A phenylalanine on an exposed loop was the most distinctive residue of this site, which also held a tyrosine and several arginines and lysines. The target was a pyridoxamine 5'-phosphate oxidase N-terminal domain-containing protein from an Actinomycetes bacterium, and the binder was a helical minibinder of 83 residues.

Target sequence: MSDPAFDDDHRAHLARAMRSFLFANRRDGSLTGWPMTPLWRDDAYVYFNTYRSSAKARVLVRDARVGLLVVHGDRALAVTGDAQMVDQAEAAPMFPSMVRTDGFVSPDQAARTVQRLVEGKRCLFRIVARSVRWER

Starting binder: METAYELHLEKADKLIKEMKKYAKENGISDEITKELIDQAQIKIDNQAFEVRDAGIDKDEVIEFINDLMEQFKIKVEEAKEKQ

In silico complex, binder last:
């Protein structure tokens, strides 16, 4: 029987990590990646939002397979899985909680991000983990 | 004519210098200053990729830079209370 996707040590790491790197597959099969700060919400998914017009969003809509490396201190947690764009109607009630309010995020900045999500200028993704392991 | 991305990079460099000056003027230890700057740098780096890739305009770049400096000042004041 497989373990839960995230154990207590994974969850503690995800809750405090400010830096991660998201990796995905370009159309030509090459690897590409972006730095980001993930959102952990204790519901078994790692979330993030980005501009709908971004390269990140376009790549992931075409090929959802991702790797995520979450770094804090001298530890690195590797997550592999699929990044799913959350349907706008399903995501809409979630938007107020889908922005970070720590790590140098002002209330005004958070509110503008929520507004952009509501307007559809930004979109919400969630990562459904297939594998989780420590790389350090 | 500079792009929004070039503006972001230029403003971010000046912002880091301004943050260091502000922390020094407010008596914050070098260790705490490095911690706060490292955190701000994460935000700057993440935003740079969105500015480059998503067509974020110059007004939004300036908004981000100003918000980040304002939050840095708040973090410095909080750190002073704990020193």
């Amino acid at each position: 029987m497989s373990d839960p996707a995230f154990d207590d040590d994974h969850r503690a790491h995800l809750a405090r990590a400010m830096r991660s790197f998201l990796f995905a597959n370009r159309r030509d099969g090459s690897l590409t990646g972006w730095p980001m700060t993930p959102l952990w919400r204790d519901d078994a998914y790692v979330y993030f939002n980005t501009y709908r017009s971004s390269a990140k969003a376009r790549v992931l809509v075409r090929d959802a397979r991702v790797g995520l490396l979450v770094v804090h201190g001298d530890r690195a947690l590797a997550v592999t899985g699929d990044a799913q764009m959350v349907d706008q109607a399903e995501a809409a009630p979630m938007f107020p909680s889908m922005v970070r309010t720590d790590g140098f995020v002002s209330p005004d900045q958070a509110a503008r991000t929520v507004q952009r999500l509501v307007e559809g200028k930004r979109c919400l993704f969630r990562i459904v983990a297939r594998s989780v392991r420590w790389e350090r | 004519m500079e792009t929004a991305y070039e503006l972001h990079l230029e403003k971010a460099d000046k912002l880091i210098k301004e943050m260091k000056k502000y922390a020094k003027e407010n008596g914050i230890s070098d260790e705490i200053t490095k911690e706060l700057i490292d955190q701000a740098q994460i935000k700057i780096d993440n935003q740079a990729f969105e500015v480059r890739d998503a067509g974020i305009d110059k007004d939004e770049v300036i908004e981000f830079i100003n918000d980040l400096m304002e939050q840095f000042k708040i973090k410095v004041e909080e750190a002073k209370e704990k020193q």

All structures and effects were computed rather than measured, by comparing how a structure prediction model rated the interfaces. Each candidate made one or more swaps in the working design, meaning the best binder found up to that point.

## Leu36Glu/Asn46Ser/Phe49Trp/Glu60Asp

In the starting binder, Leu36 lay against target Phe104, and Phe49 against target Pro35. Binder Asn46 touched target Met36 and hydrogen-bonded to Thr37, while binder Glu60 hydrogen-bonded to target Tyr51 and paired with Arg116. The predicted effect of swapping all four was strongly negative. The binder could no longer be placed reliably, so no single swap could be blamed.

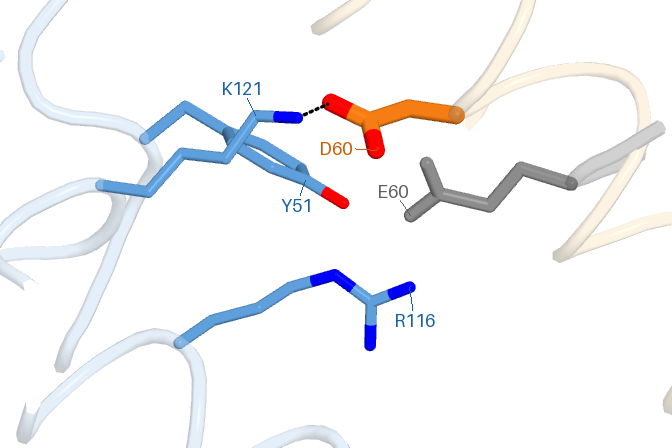
Glu60Asp is shown near target Tyr51, Arg116 and Lys121, with the old side chain gray, the new one orange and target residues blue. Dashes in these pictures mark polar contacts in a single prediction; only those that persist from model to model count as bonds in the text.

## Ala40Tyr/Phe49Lys/Glu50Leu/Asp67Trp

On the binder's second helix, Ala40 met target Phe104, Phe49 met target Pro35, and Glu50 engaged target Thr50, Tyr51 and Arg122. Asp67, on the third helix, only grazed target Ser106, Gln109 and Arg112. This candidate scored far below the working design, and its position on the target was uncertain. Added bulk, lost negative charge or both may have been responsible.

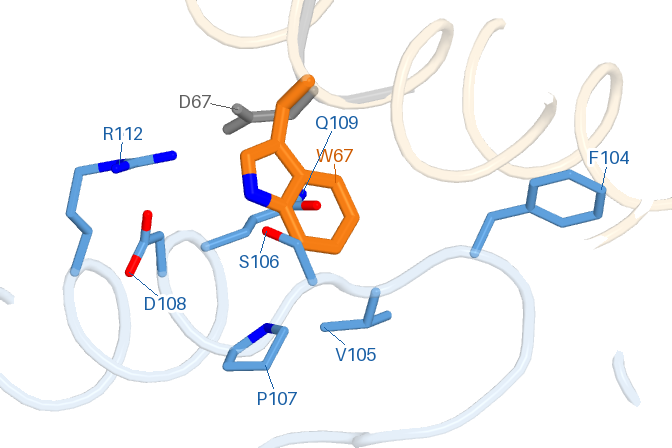
Asp67Trp is overlaid on the earlier pose, beside target residues Phe104 through Gln109 and Arg112.

## Glu50Ile

Binder Glu50 hydrogen-bonded to target Thr50, rested on Tyr51 and formed a salt bridge with Arg122. With isoleucine in its place, computed binding went down sharply, and no dependable arrangement of the complex emerged. A branched hydrocarbon side chain can make neither polar interaction, which suggested that the carboxylate helped anchor the second helix.

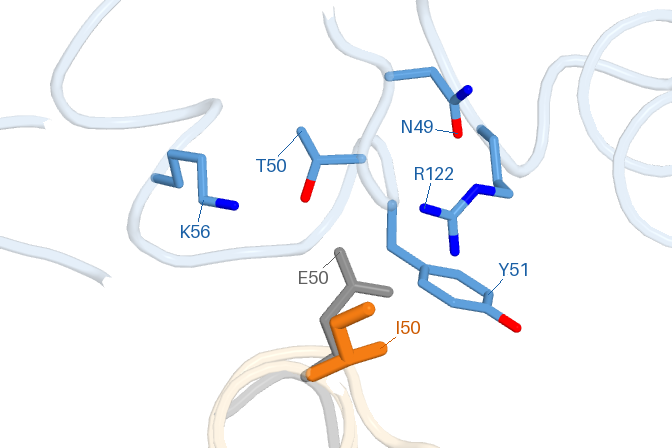
Glu50Ile is laid onto the earlier pose among target Asn49, Thr50, Tyr51, Lys56 and Arg122.

## Glu50Met

Methionine, unbranched and closer to glutamate in length, next replaced the same binder residue beside target Thr50, Tyr51 and Arg122. The swap was computed to be highly unfavorable, and the binder's placement was again unresolved. Reach and flexibility apparently could not stand in for charge and hydrogen bonding.

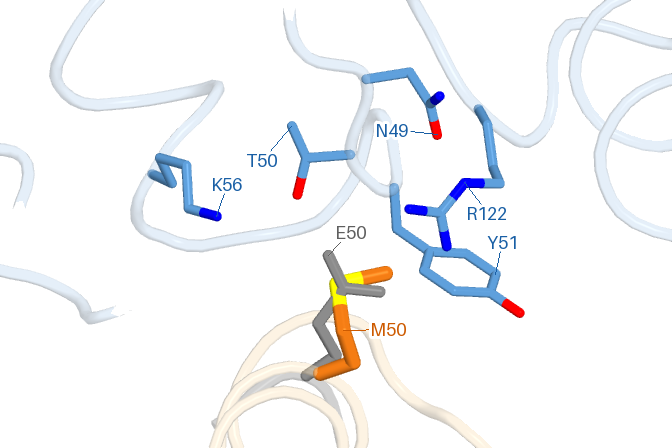
Glu50Met is superimposed on the earlier pose with target Asn49, Thr50, Tyr51, Lys56 and Arg122.

## Asp45Val/Asp53Met/Glu60Ile/Glu63Arg

Four acidic binder residues changed together. Asp45 had brushed target Arg19 and Pro35, Asp53 had touched target Ala55, Glu60 had held target Tyr51 and Arg116, and Glu63 had paired with target Arg112 and Arg116. The candidate scored far below the working design and gave no trustworthy model of the complex. Removing acids and adding an arginine opposite a basic surface probably spoiled the charge match.

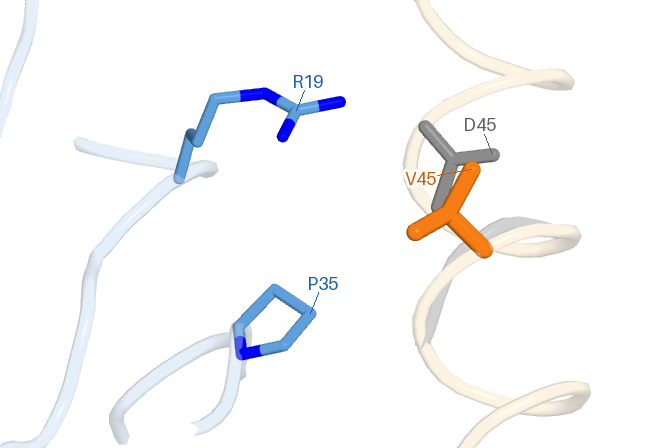
Asp45Val is placed on the earlier pose near target Arg19 and Pro35.

## Gly55Asp

Gly55 sat in the loop between the binder's second and third helices and had no consistent contact with the target. The predicted effect of aspartate was positive, and the swap entered the working design. The backbone at this position now hydrogen-bonded to target Ser53, while binder Glu50 settled against target Thr50 and lost its salt bridge to Arg122. Since the new bond used the backbone, aspartate may have helped indirectly, by restricting the loop or adding negative charge near a basic site.

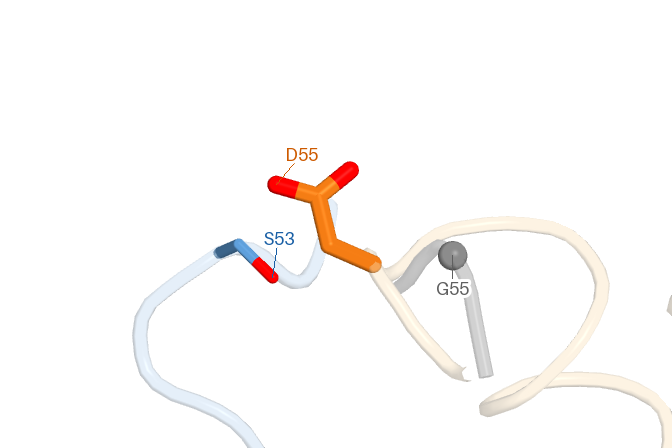
Gly55Asp is shown beside target Ser53.

## Leu36Val/Ala40Met/Phe49Tyr/Glu60Gln

Binder Leu36 and Ala40 bordered target Phe104, and binder Phe49 now covered target Trp34 and Pro35. Binder Glu60 bonded to target Tyr51 and paired with both Arg116 and Lys121. Computed binding went down steeply with these swaps. The binder shifted, Val36 and Met40 found no stable partners, Tyr49 kept only target Pro35, and Gln60 kept only the bond to target Tyr51. Lost packing and lost salt bridges could both have contributed.

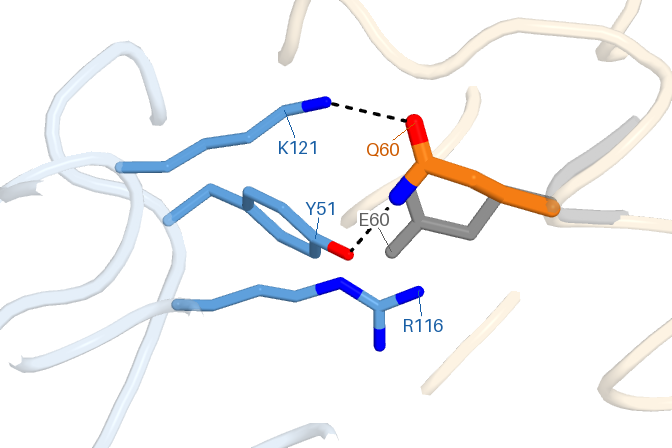
Glu60Gln appears with target Tyr51, Arg116 and Lys121.

## Lys43Leu/Asp55Leu/Leu68Thr/Lys75Trp

Binder Lys43 skimmed target Met18 and the Phe104 loop, binder Asp55 bonded to target Ser53, and binder Leu68 and Lys75 leaned on target Phe104. The combination was computed to be unfavorable. Leu43 and Trp75 both reached target Met18, Trp75 bonded to the backbone of target Gly103, and Leu55 preserved the loop's backbone bond. However, binder positions 39, 40, 68 and 75 all lost their packing against target Phe104, which may have outweighed the gains.

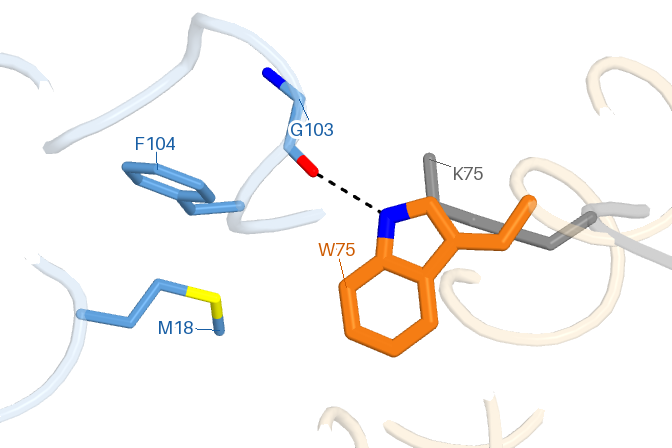
Lys75Trp is drawn with target Met18, Gly103 and Phe104.

## Glu60Arg

This swap reversed the charge of binder Glu60, the third-helix partner of target Tyr51, Arg116 and Lys121. It scored below the working design. Arginine still hydrogen-bonded to the tyrosine, but put a positive charge near the two basic residues, and the binder loop lost its bond to target Ser53. Repulsion in place of two salt bridges was the likely cost.

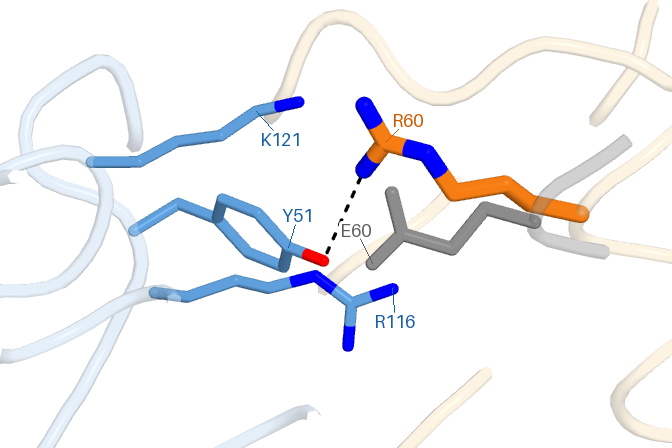
Glu60Arg is shown facing target Tyr51, Arg116 and Lys121.

## Asp67Glu

In the working design, Asp67 touched target Gln109 and formed a salt bridge with Arg112. Lengthening it by one carbon left computed binding about level, and the swap was not kept. Glutamate retained both contacts and added a hydrogen bond to target Gln109, while binder Gln71 slipped off target Val105. Either acid seemed to suit this position.

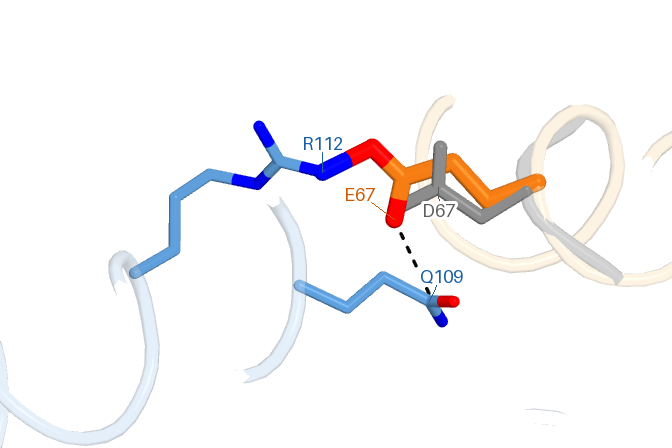
Asp67Glu is seen alongside target Gln109 and Arg112.

## Glu50Asn/Asp55Glu/Glu60Arg/Leu68Gly

Binder Glu50 at this stage engaged target Thr50, Tyr51 and Lys56, and binder Asp55 bonded to target Ser53. On the binder's third helix, Glu60 held target Tyr51, Arg116 and Lys121, and Leu68 touched target Phe104. The predicted effect was severely negative, with no credible docking. Glu60Arg had done less damage alone, so the other swaps probably added to it, with loss of the binder's Glu50 a plausible cause.

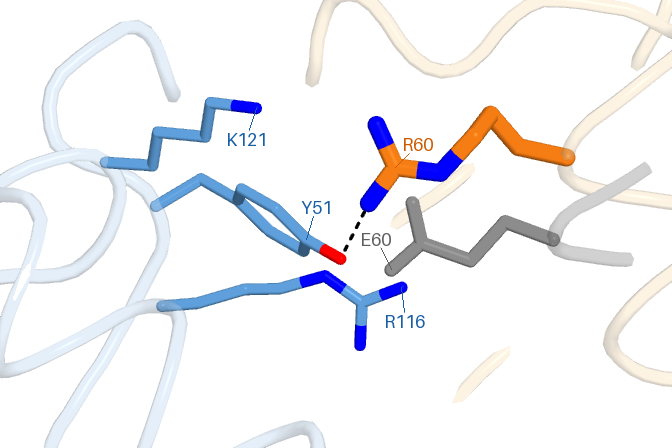
The Glu60Arg swap of this candidate appears near target Tyr51, Arg116 and Lys121.

## Ala54Ser

Ala54, in the binder loop, nestled against target Tyr51 and Ser54. Serine scored about even with it, so alanine stayed. The new residue also touched target Ser53, and its binder neighbors gained hydrogen bonds to target Tyr51, Ser53 and Ala55. These brought no clear predicted benefit, perhaps because such polar groups bond about as well to water.

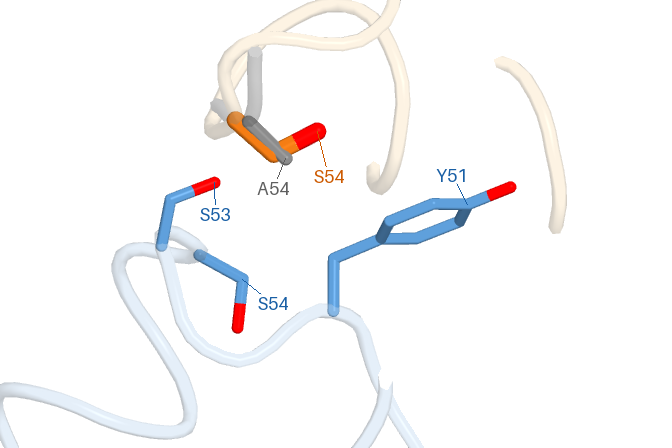
Binder Ala54Ser is shown with the target's Tyr51, Ser53 and Ser54.

## Ile56Val

In the same binder loop, Ile56 rested on target Tyr51. Computed binding went up when it was trimmed to valine, and the swap was carried forward. Valine kept the tyrosine contact. Binder Glu50 gained a bond to the backbone of target Tyr51 and recovered its salt bridge with Arg122, and the backbones of binder Asp53 and target Ala55 formed a hydrogen bond. The smaller side chain may have let the loop seat more closely.

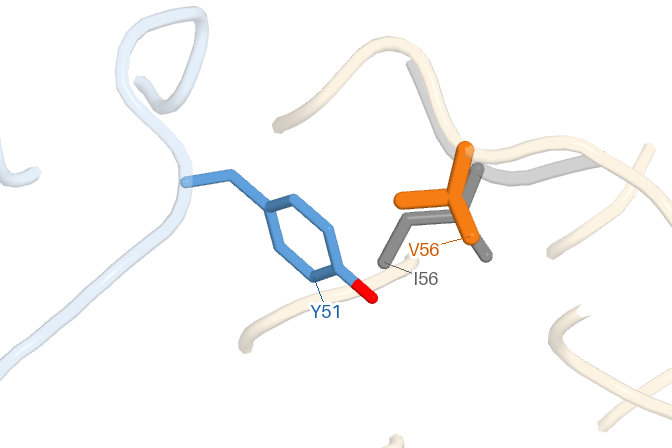
Ile56Val is drawn next to target Tyr51.

## Phe49Leu

Binder Phe49 lay across Trp34 and Pro35 on a target strand. Leucine there was computed to be very unfavorable. It reached only the proline, and binder Asn46, one helical turn away, lost its contacts with target Met36 and Thr37. Binder Asp67 also lost a bond to the backbone of target Ser106. Hydrophobicity alone seemed insufficient, and the helix's fit along this strand probably mattered.

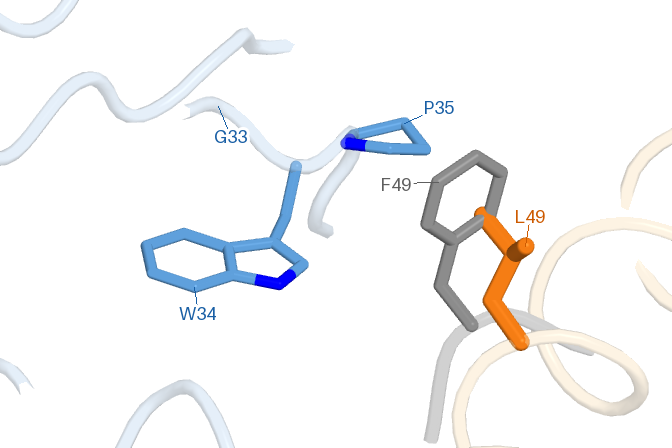
Phe49Leu is shown against target Gly33, Trp34 and Pro35.

## Gln39Lys

Gln39, on the binder's second helix, flanked target Phe104. The predicted effect of lysine was neutral, and the working design did not change. Lysine kept that contact, likely through the nonpolar stem that both side chains have. Nearby, binder Lys43 gained contact with target Gly103 and Phe104 as binder Ala40 lost its hold on the ring.

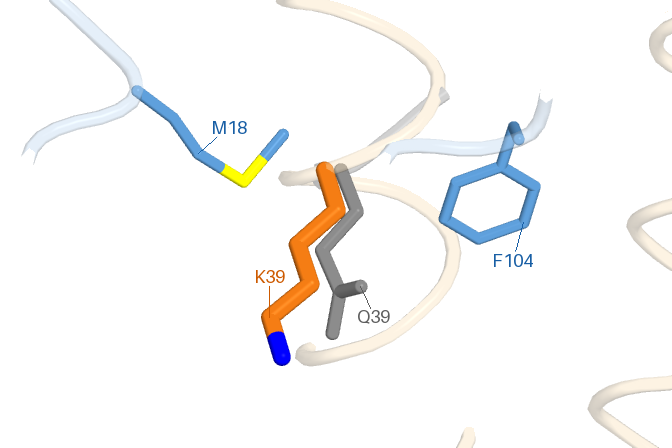
Gln39Lys appears beside target Met18 and Phe104.

## Asp45Glu

Binder Asp45 made only glancing contact with target Pro35. Computed binding was essentially unchanged with glutamate, which was not adopted. The longer acid formed a salt bridge with target Arg19, but a pair at the edge of an interface may be too exposed to water to add much.

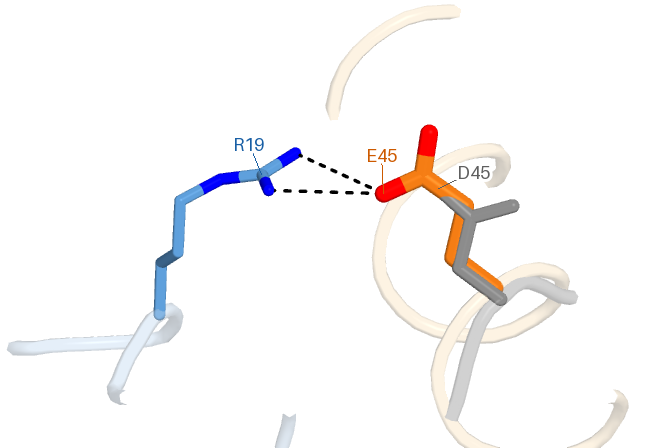
Asp45Glu is shown with target Arg19.

## Ala40Val/Lys43Tyr/Phe49Val/Gln71Met

Binder Ala40 touched target Phe104, while binder Lys43 only brushed that loop and target Met18 and Thr37. Binder Phe49 covered target Trp34 and Pro35, and binder Gln71 lay along target Phe104, Val105 and Ser106. The candidate scored above the working design and replaced it.

Tyr43 pressed against target Met18, Phe104 and Val105 and hydrogen-bonded to the Phe104 backbone. Binder Val40, Val49 and Met71 kept their predecessors' partners, so valine preserved the target Trp34 contact that leucine and tyrosine had lost. Fuller enclosure of target Phe104 was a plausible reason for the gain, though none of the four swaps was tested alone.

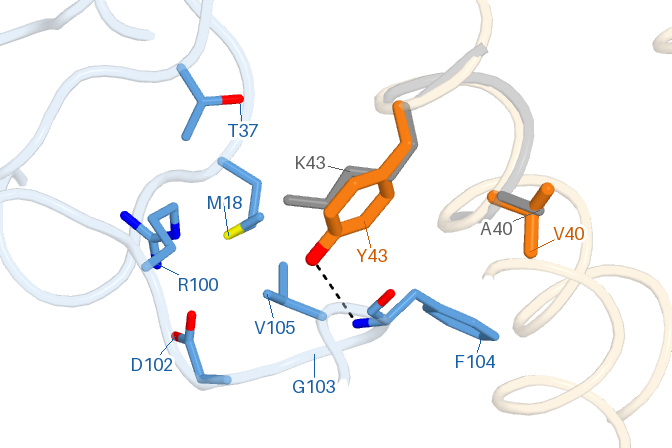
Lys43Tyr and Ala40Val are shown with target residues including Met18, Thr37, Phe104 and Val105.

## Lys75Ala

Lys75, on the binder's third helix, leaned on target Phe104. With alanine the candidate scored about the same, and lysine was retained. Alanine still touched the ring, suggesting that neither length nor positive charge was needed here.

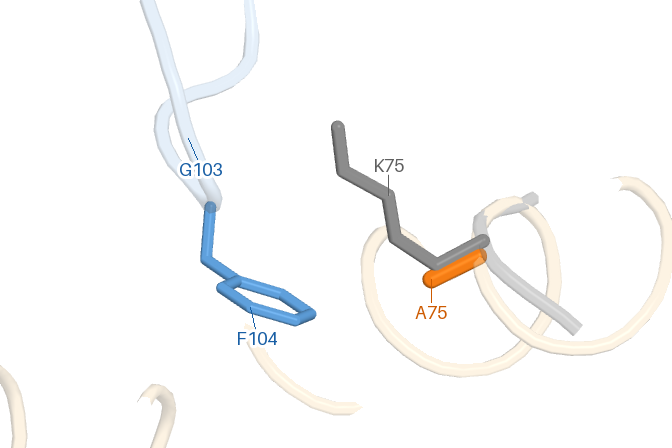
Lys75Ala is drawn near target Gly103 and Phe104.

## The resulting design

The best design carried Gly55Asp, Ile56Val and Ala40Val/Lys43Tyr/Phe49Val/Gln71Met. It scored far above the starting binder, and its interface was predicted with confidence.

Final binder: METAYELHLEKADKLIKEMKKYAKENGISDEITKELIDQVQIYIDNQAVEVRDADVDKDEVIEFINDLMEMFKIKVEEAKEKQ

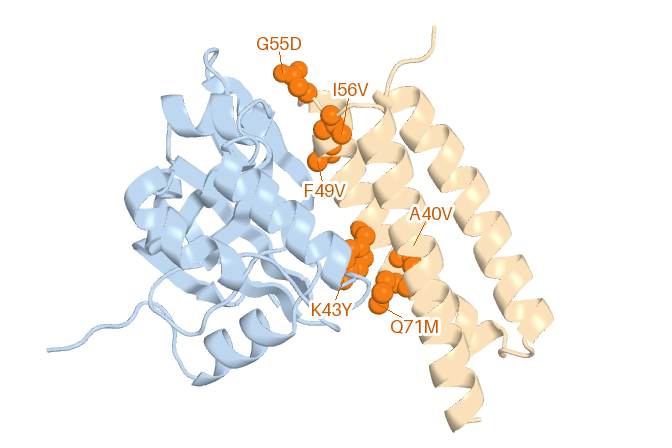
The final complex is shown with the target pale blue, the binder pale orange and side chains that differ from the start as orange spheres.

## What the target wanted from a binder

The predictions favored acidic side chains opposite the target's basic residues. Binder Glu50 was the clearest case, bonding to target Thr50 and pairing with Lys56 and Arg122. Binder Glu60 served target Tyr51, Arg116 and Lys121, and binder Glu63 and Asp67 extended the acidic face to target Arg112. In the binder loop, aspartate was preferred to glycine at 55, and valine to isoleucine at 56.

The models also favored a close, largely nonpolar cradle for target Phe104, built from binder positions 39, 40, 43, 71, 72 and 75, with Val40, Tyr43 and Met71 supported only as part of a group. Positions 39 and 75 each tolerated a swap. Along the target strand, the preferred arrangement had binder Asn46 bonded to target Met36 and Thr37, and a hydrophobic residue at binder position 49 touching both target Trp34 and Pro35.

In the binder, the predictions argued against hydrophobic replacements at 50, positive charge at 60, leucine at 49 and combinations that stripped packing from target Phe104. Extra polar contacts from swaps at binder positions 45, 54 and 67 did little for computed binding.